User: Which surface does this 85-residue minibinder cover on holo-[acyl-carrier-protein] synthase?

Target: MNEELLRSMELPSAIRNFAVGNDLVSVSAFKETFNELFEQKVYTVNEIAYCKLFADPLLRYAATWAAKEAVYKALKQVDHTLLSFKKIEIIRNKIGGTPIVKVHHQPKKPVQISLSISHDGDYAWAIAIVELL

Starting binder: SKEKEELRKILEEIEKNPKLSIEEKKSYAIGILSVLARFFRSKGADSKYLEVLIRKVEESEDDETVSYILGNSIELAKSLQKINS

Predicted structure:
Amino acid sequence: MNEELLRSMELPSAIRNFAVGNDLVSVSAFKETFNELFEQKVYTVNEIAYCKLFADPLLRYAATWAAKEAVYKALKQVDHTLLSFKKIEIIRNKIGGTPIVKVHHQPKKPVQISLSISHDGDYAWAIAIVELL
Amino acid sequence: SKEKEELRKILEEIEKNPKLSIEEKKSYAIGILSVLARFFRSKGADSKYLEVLIRKVEESEDDETVSYILGNSIELAKSLQKINS
């Protein structure tokens, strides 16, 4: 990565009113870290229920993890509050639609969080945009 | 994949030019984001927010914002390169 570009990705900008976060998760690698303790620590009851609606819940857990990571990375660029991943809730419907992000902590500034999630083969991806309102 | 190869070529071009003008940064950012949007769409994912970033690049006149978006685009492209490595 070009050093100039790396510096631009650092905190914070007086001109830029948004932040981007992304994450890529290997489902097979994720399987090695996923267990009941991790599930209870990281995911909300609603997220667990959602993932278990699918024939392959592990893929959905991995995609949800990627989404939480992407949102976290974007959020911490504009809000320095420490958040557990459970506090970043990813809300989805089995029939589809755009994911919605709910943060169970009031940020110091109002934000809008936009999220895109994809998965292909052994991978799940997420991209988040956090915009200051 | 076709998108993976296109991104690899763009990343190589960026590495060969350590100093980019704001117009070159915009061109690379739009190129990378466009390929990534095609990739997401091909997987049935929503590409809307990648397209939002393209518009933010196109509308921006400040080097900091353009550099920020280009940097994030490069990181995502590099992640895609790692999928089959």

Advisor: It covers a stretch of beta strands mixing hydrophobic and polar side chains, plus the target's N-terminal segment. All structures and binding outcomes here are computed, and none is measured.

User: Each round modifies the working design, the best so far. What does F40→M + Y68→W + I83→Q do to the starting binder?

Advisor: The modelled interface deteriorates sharply. Originally, F40 and I83 touch target W125, while Y68 hydrogen-bonds to target Q77 and the V20 backbone. The variant cannot be placed reliably, so its contacts are unknown.

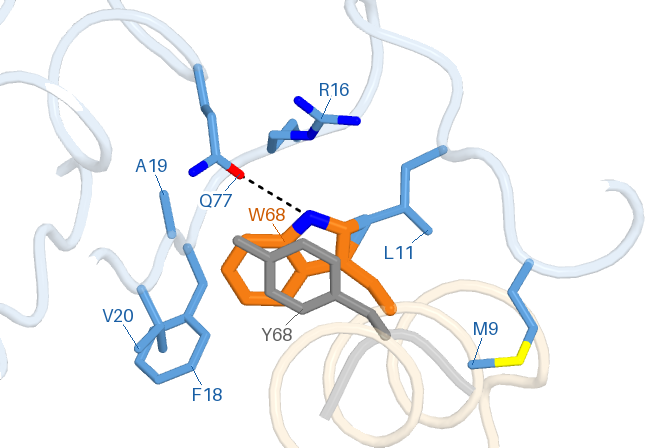
Y68→W near target F18, V20 and Q77, with the old side chain gray, the new orange and target residues blue. Only one of the repeated predictions is pictured each time, with dashes for its possible hydrogen bonds; the description keeps to bonds found in a majority of the models.

User: What about I83→F alone?

Advisor: It is computed to be unfavorable. Either side chain at this loop position meets target L24, Y123 and W125, so the contacts leave the decline unexplained.

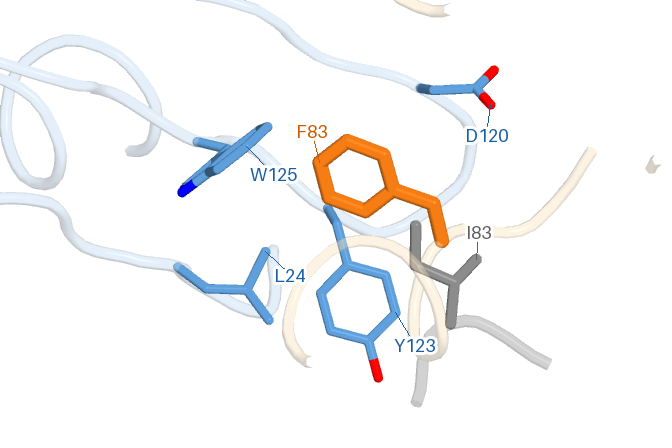
I83→F near target L24, Y123 and W125, with the old binder overlaid on the new pose.

User: And F40→W + K56→I + T65→M?

Advisor: The combination is computed to be strongly unfavorable. W40 gains a hydrogen bond to target S116 but leaves I127, and I56 loses the salt bridge to target E131. Those losses may outweigh M65's added reach to target I15 and R16.

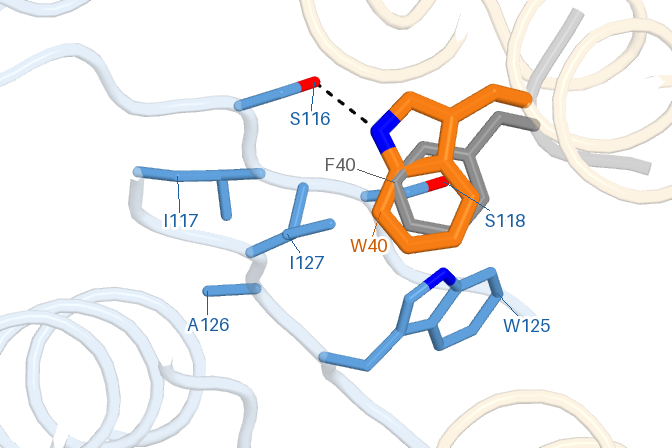
F40→W near target S116, W125 and I127.

User: How does D46→E fare?

Advisor: The modelled interface deteriorates. This loop residue keeps its charge and its backbone hydrogen bond to target S116, so the contacts offer no clear cause.

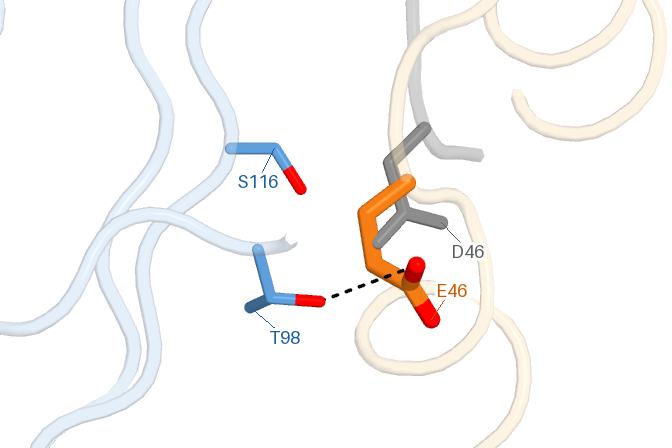
D46→E beside target T98 and S116.

User: What happens with G71→W?

Advisor: It is computed to be unfavorable. Glycine in helix 4 grazes target M1, L5 and M9. Tryptophan finds no lasting partner, and binder E64 and E75 lose contacts, suggesting that its bulk disturbs the neighboring fit.

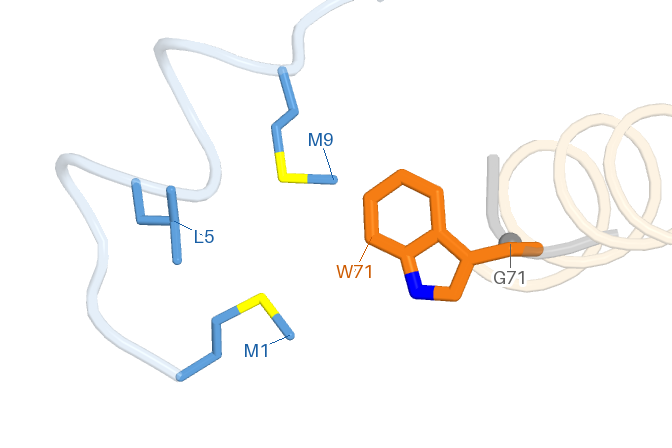
G71→W near target M1, L5 and M9.

User: And N72→A + E75→L + L76→I?

Advisor: The modelled interface improves, and this becomes the working design. Along helix 4, A72 adds target M9 to its V20 contact, L75 adds target L6 to M9, and I76 retains target N22 and I127. Binder S79 gains a hydrogen bond to target N22, while binder K25 loses its salt bridge. Less polar side chains plausibly suit this hydrophobic patch, though no substitution is isolated.

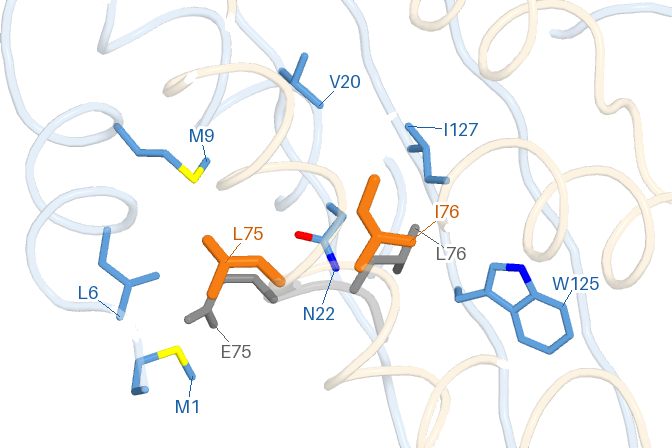
E75→L + L76→I near target L6, M9, N22 and I127.

User: What comes of K25→N + A45→Q + G71→M?

Advisor: The modelled interface deteriorates greatly. Q45 hydrogen-bonds to target S118 and M71 meets target L5, but N25 leaves L5 and binder Y68 loses target M9. Enlarging position 71 may again contribute.

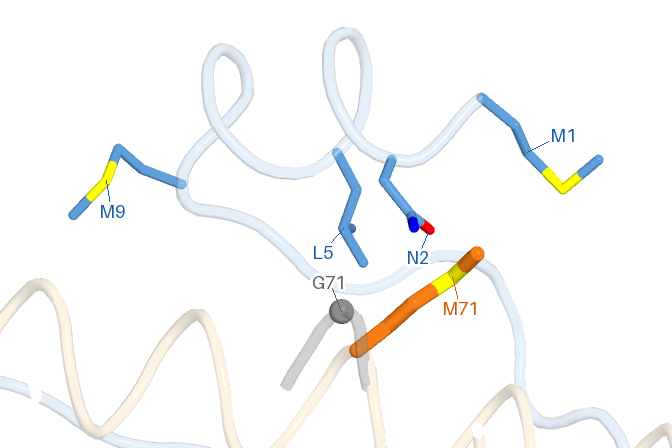
G71→M near target M1, L5 and M9.

User: How about I76→R?

Advisor: This substitution is computed to be highly unfavorable. Arginine lies against target W125 and I127 but loses N22, and binder F40, K43 and D46 each give up a contact. A long, charged side chain probably fits poorly on this hydrophobic surface.

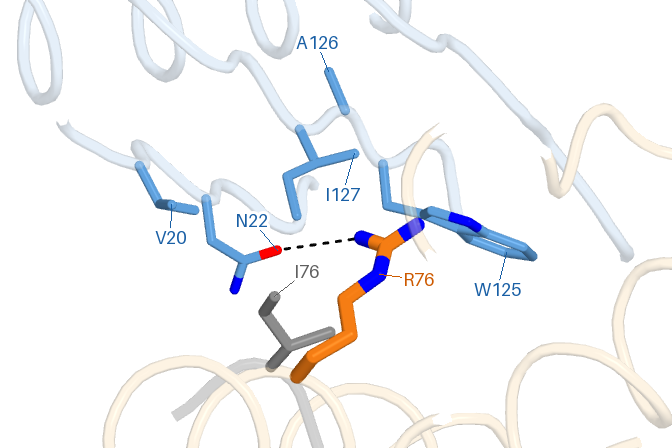
I76→R near target N22, W125 and I127.

User: And F40→M + L50→I + Y68→A?

Advisor: Together they are computed to be very unfavorable. M40 retains target W125 and I127, and I50 settles against I127. A68, however, loses tyrosine's hydrogen bonds and its broad contact around target F18 and V20, making it the likeliest cause.

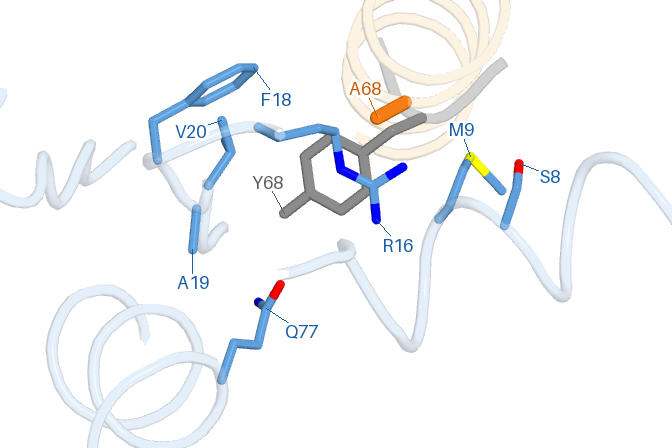
Y68→A near target F18, V20 and Q77.

User: What does Y68→M + I76→V + S79→R give?

Advisor: The modelled interface deteriorates severely, and no dependable binding arrangement emerges. Methionine lacks tyrosine's hydroxyl, valine shortens position 76, and arginine replaces a small hydrogen-bond partner of target N22. Any of these could matter.

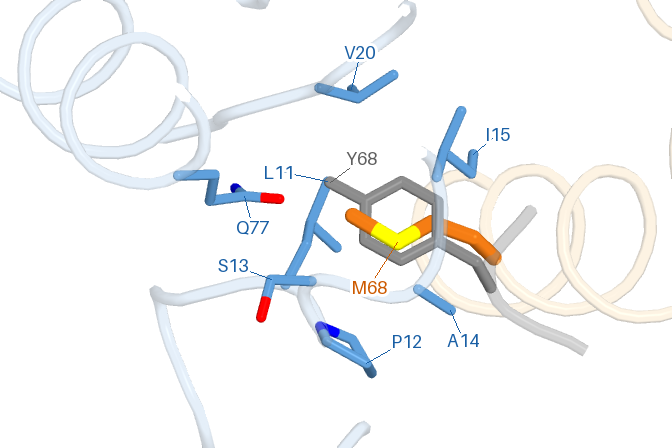
Y68→M with target S13, V20 and Q77.

User: And Y49→A?

Advisor: It is computed to be favorable and joins the working design. Tyrosine in helix 3 rests on target S114 and L115. Alanine keeps L115, reaches target I127 and I129, and makes a backbone hydrogen bond to S116. Binder L36 and F40 also gain contacts, although binder K48 loses a hydrogen bond. The smaller side chain seems to let the helix sit closer to the strands.

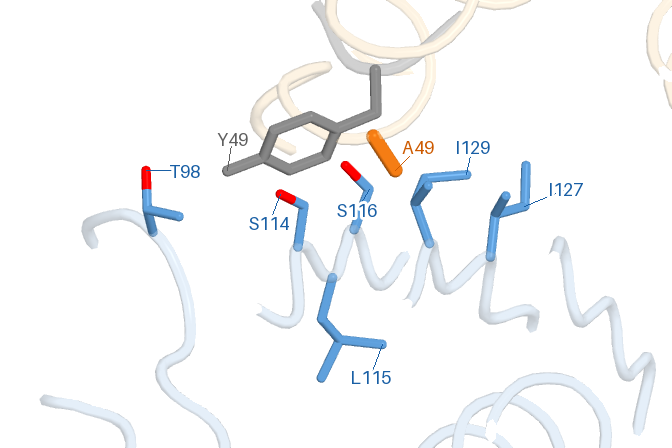
Y49→A near target L115, S116, I127 and I129.

User: What follows from K43→G + L50→K + L75→G?

Advisor: The modelled interface deteriorates markedly. G43 loses the salt bridge to target D120, and K50 trades target I127 for W125 and a hydrogen bond to S118. L75 has little contact to lose by now, but glycines may destabilize both affected helices.

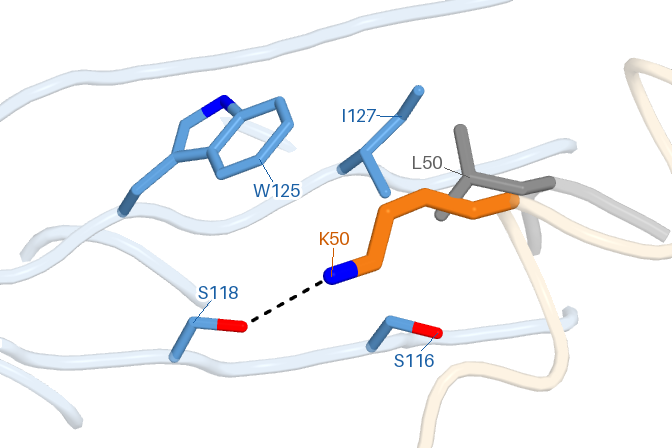
L50→K near target S118, W125 and I127.

User: What about reverting with I76→L?

Advisor: It is computed to be roughly neutral, so I76 stays. Both isomers touch target N22, W125 and I127. This suggests that the earlier helix 4 gain owes more to position 72, 75 or both.

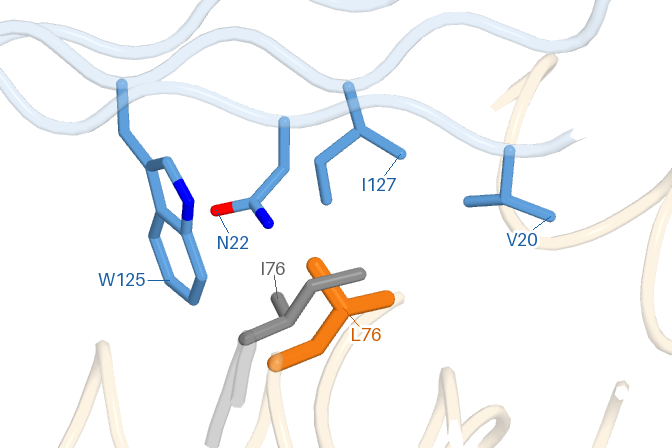
I76→L near target N22, W125 and I127.

User: And I69→V?

Advisor: The modelled interface is essentially unchanged, and I69 remains. Valine still reaches target F18 from helix 4, so the extra carbon appears dispensable.

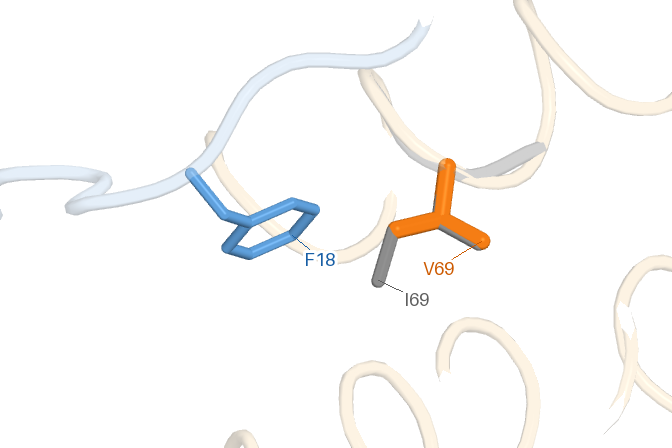
I69→V beside target F18.

User: How does L80→M compare?

Advisor: It is computed to be about neutral and is not carried forward. Either hydrophobic side chain rests against target W125 from helix 4.

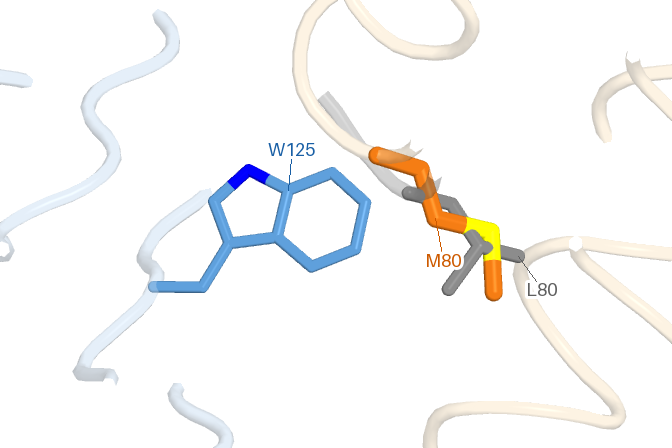
L80→M beside target W125.

User: What about D46→N + D62→V + I83→S?

Advisor: These loop substitutions are computed to be strongly unfavorable, with no trustworthy placement of the binder. Beforehand, D46 hydrogen-bonds to target T98 and S116, I83 covers target L24, Y123 and W125, and D62 has no stable partner. Their effects cannot be separated here.

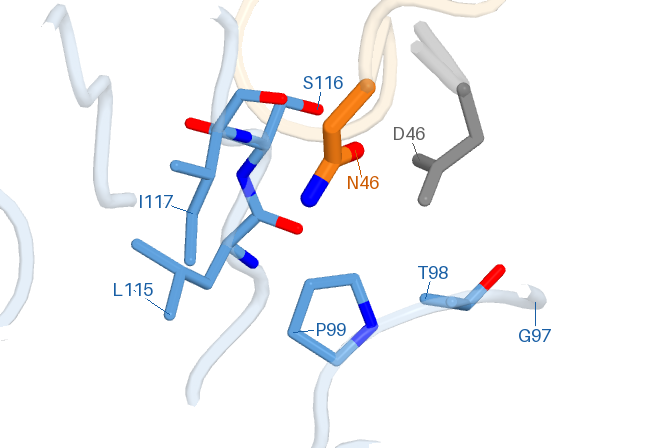
D46→N near target T98 and S116, with the variant overlaid on the earlier pose.

User: And D62→F by itself?

Advisor: The modelled interface deteriorates sharply. Neither residue steadily touches the target, yet the binder shifts, its F40 leaving target I117 and its K48 leaving target T98. The effect seems indirect, perhaps through the shape of the loop before helix 4.

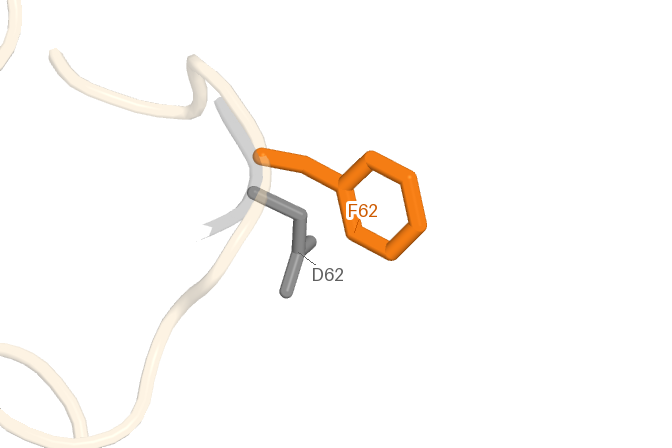
D62→F, with the old binder overlaid on the new pose and no target residue near enough to draw.

User: What does K43→M + A49→M + L53→Y do?

Advisor: This round is computed to be very unfavorable. M49 adds target A128 and Y53 adds target F18, but position 43 loses its salt bridge to target D120, and position 49 its backbone bond to target S116. Extra bulk in helix 3 may undo the close approach.

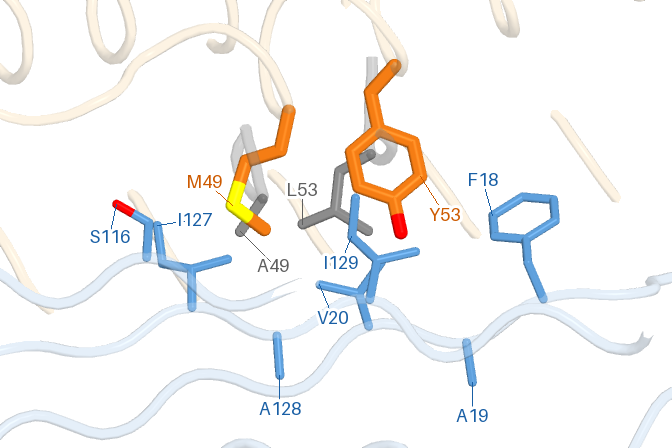
A49→M + L53→Y near target F18, S116 and I129.

User: And F40→L + S47→T + Y68→K?

Advisor: The modelled interface deteriorates. L40 keeps only target W125 from phenylalanine's wide footprint, while T47, like serine, just brushes target S116. K68 exchanges hydrogen bonds with target V20 and Q77 for ones to the S13 and F18 backbone. Reduced packing at 40 and 68 is a plausible cause.

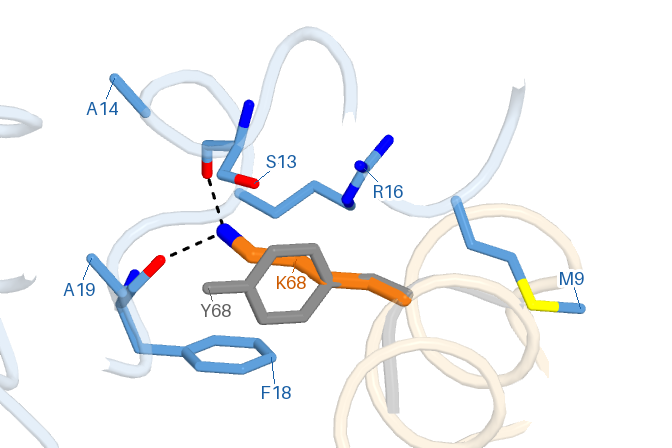
Y68→K near target S13 and F18, with the old binder overlaid on the new pose.

User: Which design is best overall?

Advisor: The one carrying Y49→A + N72→A + E75→L + L76→I. Its interface is confidently modelled and is predicted to be far better than the starting one.

Final binder: SKEKEELRKILEEIEKNPKLSIEEKKSYAIGILSVLARFFRSKGADSKALEVLIRKVEESEDDETVSYILGASILIAKSLQKINS

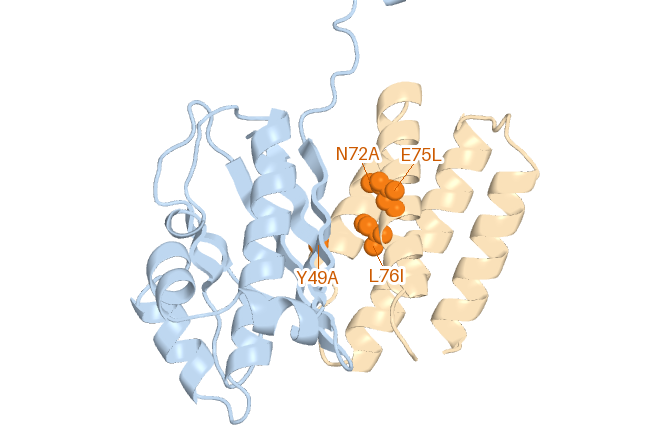
The final complex, with the target pale blue, the binder pale orange and substituted side chains as orange spheres.

User: What does this target want from a binder?

Advisor: The predictions favor close hydrophobic cover of the strands. Binder F40, L50, I76, L80 and I83 cover the area around target W125 and I127, while binder L53, Y68 and I69 cover target F18 and V20. Alanine suits position 49, and A72 with L75 is favored as part of a group. Similar hydrophobic side chains are tolerated at 69, 76 and 80.

The favored design also keeps Y68's hydrogen bonds, aspartate at 46, and salt bridges from K43 and K56 to target D120 and E131, although the evidence for 40, 43, 56 and 68 comes only from combined substitutions. The predictions argue against bulk at 49 and 71, arginine at 76, and phenylalanine at 62 or 83.